# Mutating a nanobody against a PEP-CTERM protein

The target was a PEP-CTERM sorting domain-containing protein from Oxalobacteraceae.

Target sequence: MAVANVAAGFTSLSFTSGAFSTSYMDVYSGLNGTGTLLGSVQLGSNPYAFAATSVTFSGVAQSFVLRGGSGQAGIDDVQITTVPEPETYGMMLAGLALVGVAARRKQRA

Starting nanobody, numbered sequentially along the chain: EVQLVESGGGTVQPGGSLRLSCEVSGTFFRIDSMGWDRQAPGKQRELVATILSNGGTNYADSVKGRFAISRDKDKNTVYLEMNNLKPEDTAVYYCDVFVRYGSRYWYFDSWGQGTQVTVSS

The predicted pose of the binder on its target:
């Protein structure tokens, strides 16, 4: 198995894939493929023409795991959406919500 | 093409040590990660340890503090030092790698071969 950890967390995963043997991409809530299995997808079946592949899941994940069969599996163009830092949210909301109410100090994106 | 050659399995008593090795061979590739999985009789295959190209390591909770993964970049060889072995560590151990090959990333494993580790009194 090949593991990728995103300690800050992520909310989406897409890539292109093609495998010689049935292979999967599993998404977990914890690091190192631990916690809850949030979603899984089978990789594309054509290793010579990669197919768009995404894993549908809800919530925040911290790892994804390529679970290969008894063969070769390929991926490309991996894209994730990471969870922004809290300060980034605060600065964004402050920039957008310049109203005369002190609430802008409590919730920012 | 990529080939994986595993060695170092065997039979030891509880508390014993073994060192597994896996040599990765092939042309025109860069290794991004190497790792070890295991499968005990009647169990699902589980991740044991990984080592990234930047030297970062990851371990299953069941082996932390007892097992150490390392690599020799000159030989493209990954090692698993197994210390304080327990009967629960009895399994077939499989080597795998994640390589860059052209513009794409490819996962390779030992294709079901592996090396047997047996811990028995």
């Amino acid at each position: 198995m090949a593991v990728a950890n995103v300690a800050a967390g992520f909310t989406s995963l897409s890539f292109t894939s093609g495998a010689f043997s049935t292979s999967y991409m599993d998404v977990y809530s914890g690091l190192n493929g631990t916690g809850t299995l949030l979603g899984s997808v089978q990789l594309g079946s054509n290793p010579y023409a990669f197919a768009a592949t995404s894993v549908t899941f809800s919530g925040v994940a911290q790892s994804f795991v390529l679970r290969g069969g008894s063969g070769q599996a390929g991926i490309d163009d991996v894209q994730i959406t990471t969870v922004p830092e809290p300060e980034t949210y605060g600065m964004m909301l402050a920039g957008l919500a310049l109203v005369g109410v002190a609430a802008r100090r409590k919730q920012r994106a | 093409e990529v080939q994986l050659v595993e060695s170092g399995g065997g039979t030891v008593q509880p508390g014993g040590s073994l060192r597994l090795s896996c040599e990765v061979s092939g042309t025109f590739f860069r290794i991004d990660s190497m790792g070890w999985d295991r499968q005990a009789p009647g169990k699902q295959r589980e991740l044991v340890a990984t080592i990234l190209s930047n030297g970062g390591t990851n371990y299953a909770d069941s082996v932390k503090g007892r097992f150490a993964i390392s690599r020799d970049k000159d030989k493209n060889t990954v090692y698993l030092e197994m210390n304080n072995l327990k009967p629960e560590d009895t399994a077939v151990y499989y080597c795998d790698v994640f390589v860059r090959y052209g513009s794409r990333y490819w996962y390779f494993d030992s294709w079901g071969q592996g090396t047997q580790v047996t811990v028995s009194s």

All structures and binding effects described here were computed rather than measured.

## 1. S103M, R104V, Y105F

The first design altered CDR3 with S103→M, R104→V and Y105→F. In the parent, S103 grazed target D76, R104 formed a salt bridge with D76 and lay against target F50, and Y105 made a main-chain hydrogen bond with target I75. Predicted affinity fell sharply. No reliable pose emerged, and no single mutation could be blamed.

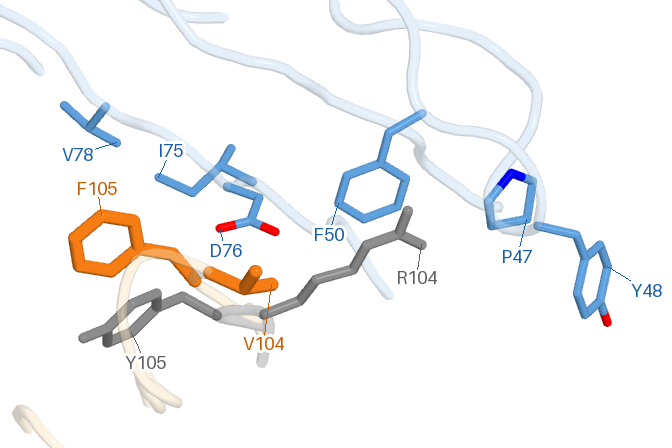
Y105→F and R104→V overlaid on the parent's pose near F50, I75 and D76, with old side chains gray, new ones orange and target residues blue. Here and below, any dashes link polar atoms that lie close in one sampled model; a bond that most other predictions lack is treated as absent in the text.

## 2. D96G, R104T, Y105R

R104→T and Y105→R were combined with D96→G, at a CDR3 aspartate that hydrogen-bonded to the backbone of target M1. The design was predicted to bind far worse and could not be placed with confidence. Disturbing two separate attachment points may have been too much.

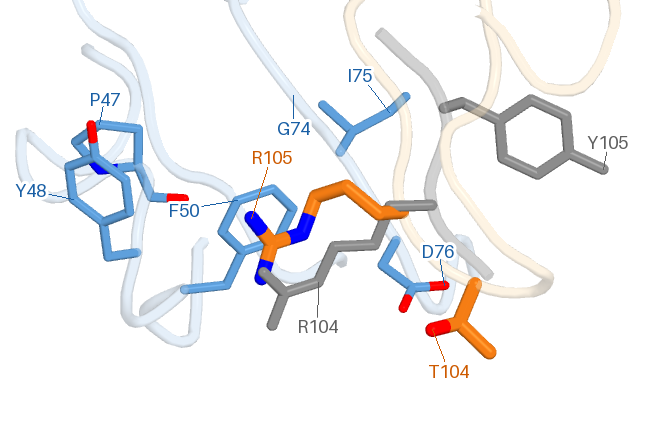
R104→T and Y105→R overlaid on the parent's pose beside target F50, I75 and D76.

## 3. S103R, R104K, Y105T

S103→R, R104→K and Y105→T replaced the same three residues along target I75 and D76. The set was predicted to be very harmful, again leaving no credible pose. Since lysine preserved the charge at 104, that charge alone was apparently insufficient. The starting nanobody remained the parent.

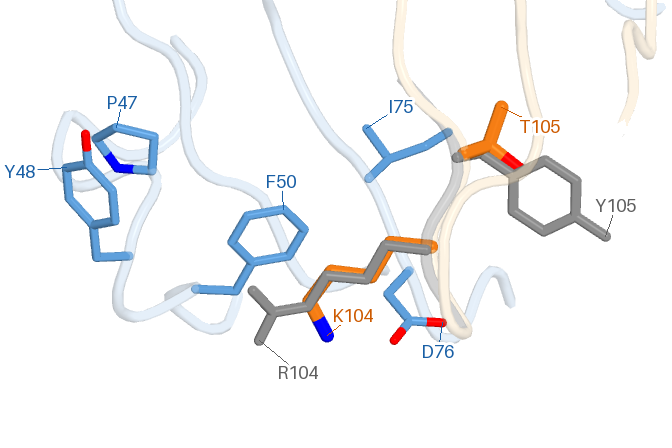
Y105→T and R104→K overlaid on the parent's pose near target F50, I75 and D76.

## 4. L52Y

L52→Y changed a CDR2 leucine that had no lasting contact with the target. Predicted affinity rose, and this design became the parent. The tyrosine hydrogen-bonded to the backbone of target V3 and rested against target G95, while binder Y107 gained packing on target A73. A long side chain with a polar tip probably reached a backbone group that leucine could not use.

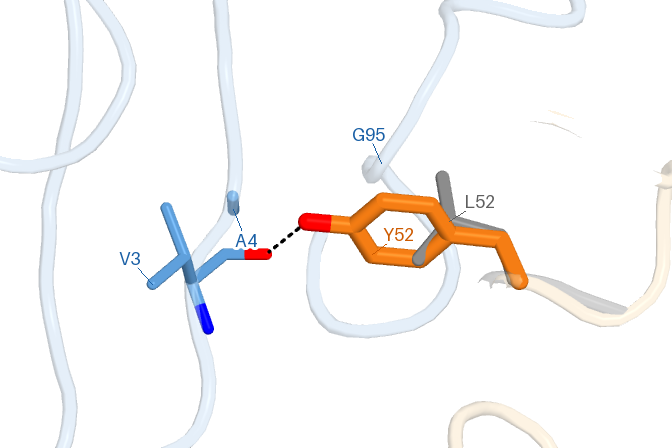
L52→Y near target V3, A4 and G95, with the earlier binder overlaid on the new pose.

## 5. F98L

F98→L trimmed a CDR3 residue that packed against target A2, I75 and L98. The mutation was predicted to be helpful and was kept. Of those contacts, leucine retained only A2, but binder S103 gained a hydrogen bond to target D76. The smaller hydrophobic group may have let the loop settle better.

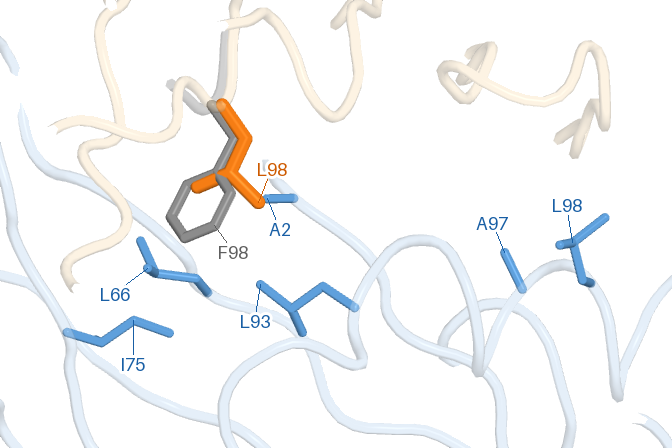
F98→L among target A2, L66, I75 and L98.

## 6. Y52N

Y52→N replaced the tyrosine that bonded to target V3 and, in this parent, leaned on target A97. Predicted affinity fell. Asparagine only brushed target L93 and G95, and binder L98 lost its contact with target A2. Though polar, it was probably too short to reach the V3 backbone.

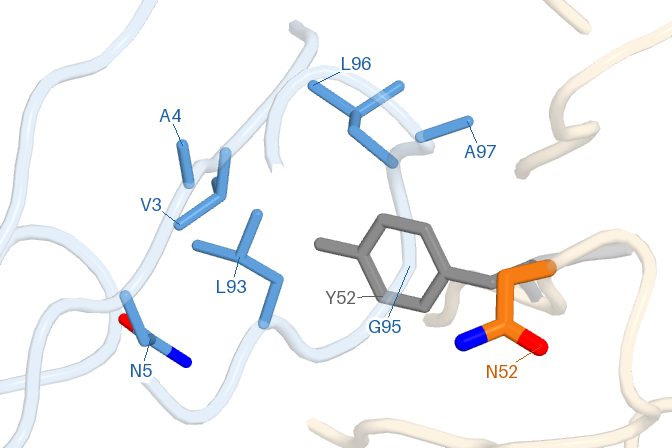
Y52→N beside target V3, L93, G95 and A97.

## 7. Y105I

Y105→I put a β-branched side chain on the residue whose main chain paired with target I75. This design was predicted to bind worse. The backbone bond survived and isoleucine even added packing against I75, so the contacts did not explain the loss.

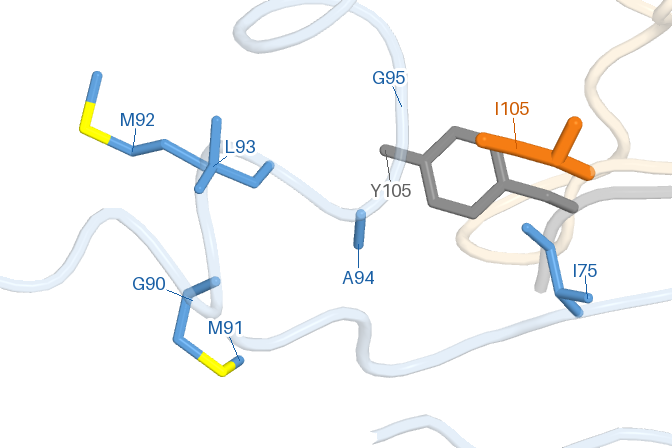
Y105→I near target I75, M92 and L93.

## 8. D32H

In CDR1, D32→H changed an aspartate with no regular target partner. The substitution was predicted to be harmful. Histidine made only glancing contact with target V99 and G100, which offered no clear reason for the decline.

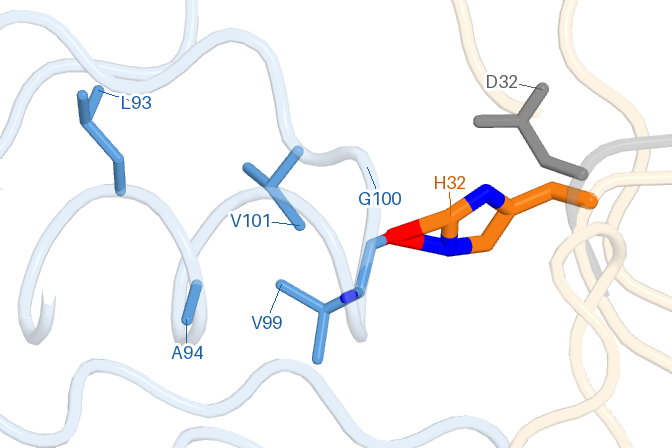
D32→H near target V99 and G100.

## 9. N54D, L98F, F108S

N54→D altered a CDR2 residue that skimmed target A94, while L98→F and F108→S changed CDR3 residues resting on target A2 and Q72, respectively. Together they lowered predicted affinity. D54 grazed target L93, F98 regained target I75, and S108 hardly reached Q72. Restoring phenylalanine plausibly undid the earlier gain, though the weaker Q72 contact could also have contributed.

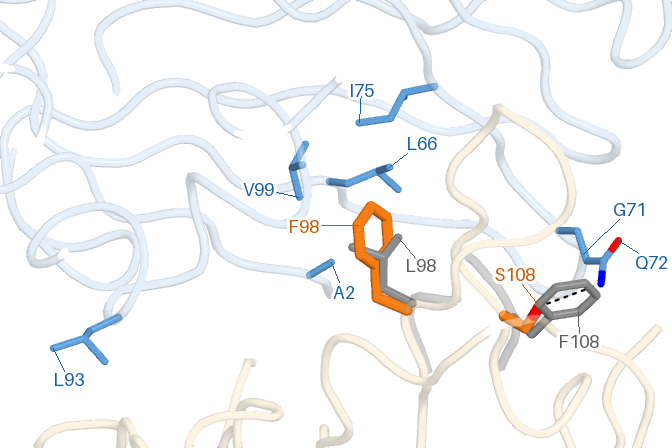
L98→F and F108→S with target A2, Q72 and I75.

## 10. D32L, N54Y, D109R

D32→L and N54→Y changed residues with little or no target contact, and D109→R reversed the charge of a CDR3 residue bonded to the backbone of target G71. The design was predicted to bind much worse, with no dependable pose. Arginine may have been too bulky beside that loop, but its effect was not isolated.

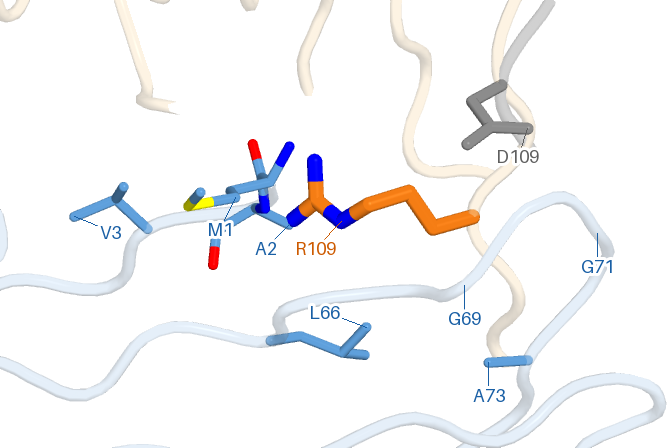
D109→R overlaid on the parent's pose near target G69, G71 and A73.

## 11. D109G

D109→G, on its own, removed the side chain that bonded to target G71. It was predicted to be harmless but brought no gain, so the parent stayed. Glycine bonded to G71 through its main chain, and binder Y105 picked up packing on target I75. The carboxylate therefore seemed dispensable.

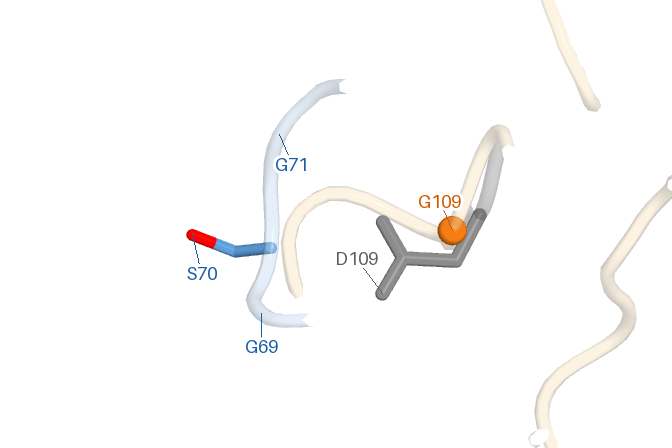
D109→G beside target G69, S70 and G71.

## 12. S53N, L98G, Y105F

S53→N changed a CDR2 residue clear of the target, L98→G removed the side chain touching target A2, and Y105→F deleted the hydroxyl of the residue paired with target I75. Predicted affinity dropped. N53 and G98 made no stable contacts, and binder D37 stopped packing on target M1. F105 kept its backbone bond and packed against target A2, I75 and L96, perhaps without making up for the missing leucine.

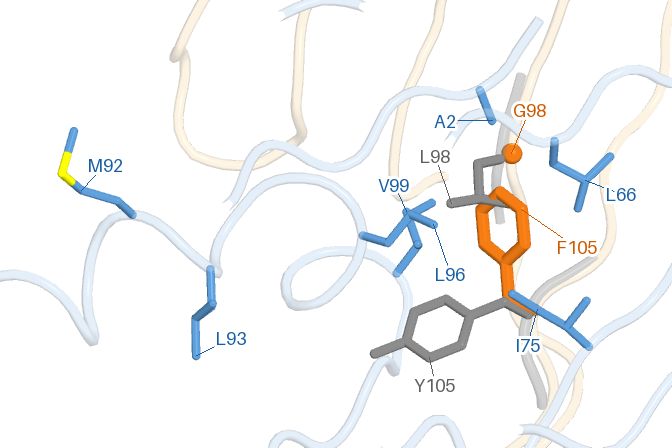
Y105→F and L98→G near target A2, I75 and L96.

## 13. D32E, F108T, D109S

D32→E lengthened the unengaged CDR1 acid, while F108→T and D109→S placed small hydroxyl-bearing residues where the parent touched target Q72 and G71. This design was predicted to bind better and became the parent.

E32 remained unengaged, T108 still packed on Q72, and S109 bonded to the backbone of target G69. The binder's framework also adjusted: R45 gained packing on target M1 and a hydrogen bond to the backbone of target G68, and W111 traded target S70 for G69. Smaller side chains may have let this glycine-rich target loop nestle closer, although no mutation could be credited alone.

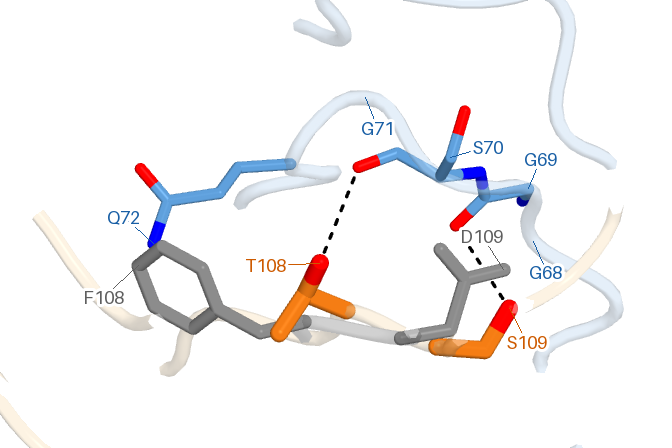
D109→S and F108→T along the target loop from G68 to Q72.

## 14. R104K

R104→K exchanged one basic residue for another against target F50 and D76. Predicted affinity was essentially unchanged, and the parent was retained. Lysine preserved both the packing and the salt bridge, suggesting that this mutation alone had not caused the loss in design 3.

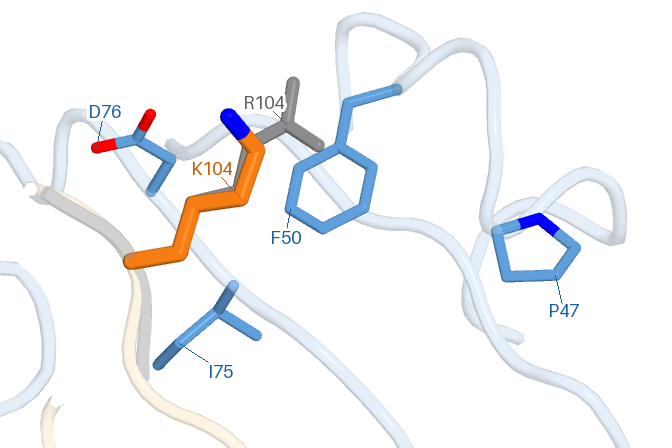
R104→K beside target F50 and D76.

## 15. R104L

R104→L removed the charge that paired with target D76. The mutation was predicted to be harmless, without displacing the parent. The pose shifted: leucine packed on target F50 and D76 and bonded to D76 through its main chain, while binder W106 gained contact with target F20. The salt bridge was apparently replaceable.

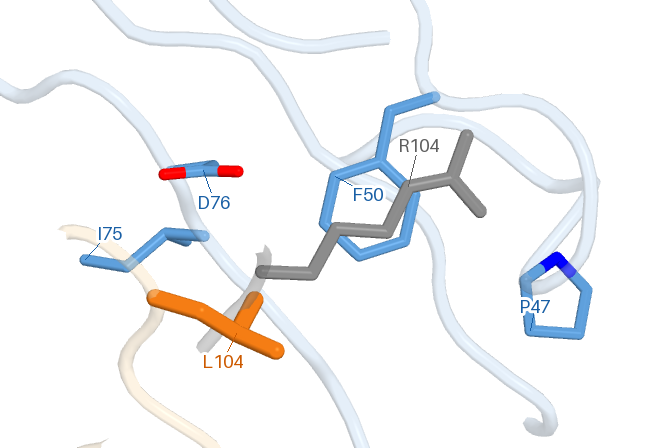
R104→L near target P47, F50 and D76.

## 16. N58I, Y101I, R104T

N58→I replaced a CDR2 residue that hydrogen-bonded to and packed on target N32. In CDR3, Y101→I changed a residue with no persistent contact, and R104→T shortened the partner of target F50 and D76. Predicted affinity rose, and all three were kept.

The binder moved on the target, with I58 packing against target V3 and N32 while I101 stayed free. T104 kept the F50 contact and hydrogen-bonded to D76. Both the added hydrophobic contact at 58 and the compact polar residue at 104 could have helped, but their effects were not separated.

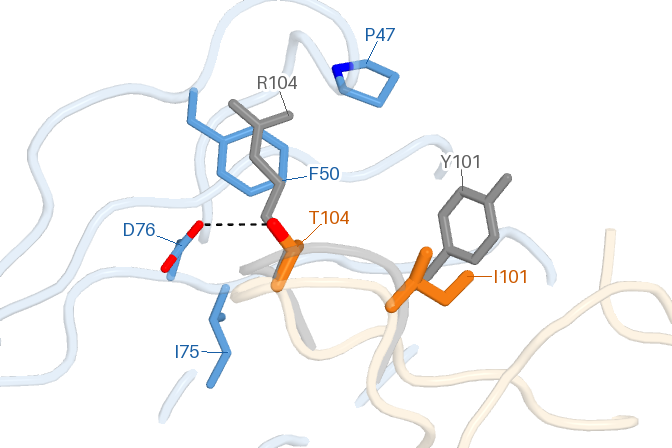
R104→T and Y101→I, shown with target P47, F50, I75 and D76.

## What the predictions favored

Design 16 was the best overall, with a confidently modelled interface and far higher predicted affinity than the start. It carried D32→E, L52→Y, N58→I, F98→L, Y101→I, R104→T, F108→T and D109→S.

Final nanobody: EVQLVESGGGTVQPGGSLRLSCEVSGTFFRIESMGWDRQAPGKQRELVATIYSNGGTIYADSVKGRFAISRDKDKNTVYLEMNNLKPEDTAVYYCDVLVRIGSTYWYTSSWGQGTQVTVSS

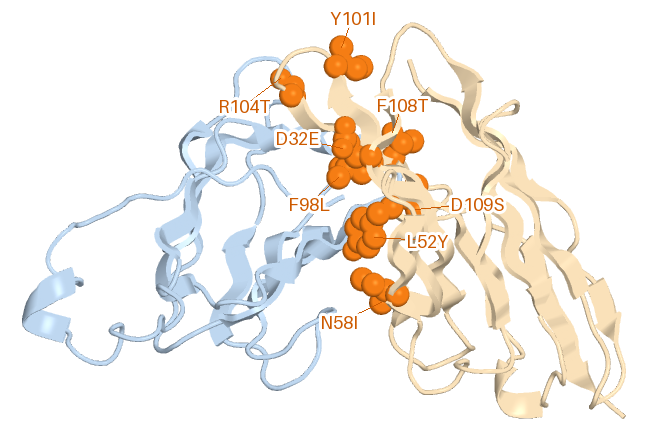
The final complex, with the target pale blue, the binder pale orange and the mutated side chains as orange spheres.

The predictions favored a binder that held the target's N-terminus while pairing CDR3 with the strand from A73 to D76. Binder D37, D96 and Y107 hydrogen-bonded to the backbone of target M1, and R45 packed against that residue. Binder Y105 and Y107 paired with target I75 and A73, while the large ring of W106 covered target P47 and F50. Of these, only D96 and Y105 were mutated, so the case for the others rested on contacts.

The clearest preferences were tyrosine at binder position 52, long enough to bond to target V3, and leucine over phenylalanine at 98, against target A2. The best design also had hydrophobic I58 against target V3, small hydroxyl-bearing residues at 103 and 104 facing target D76, and others at 108 and 109 near target Q72. Position 104 needed no positive charge, and each side chain tested there in a reliable pose touched target F50.

The predictions argued against asparagine at binder position 52, histidine at 32, and changing 104 and 105 together with a third residue. Every design that replaced Y105 was predicted to bind worse, even when it added contacts. One possible liability remained untested: binder R100 sat close to the like charge of target K106.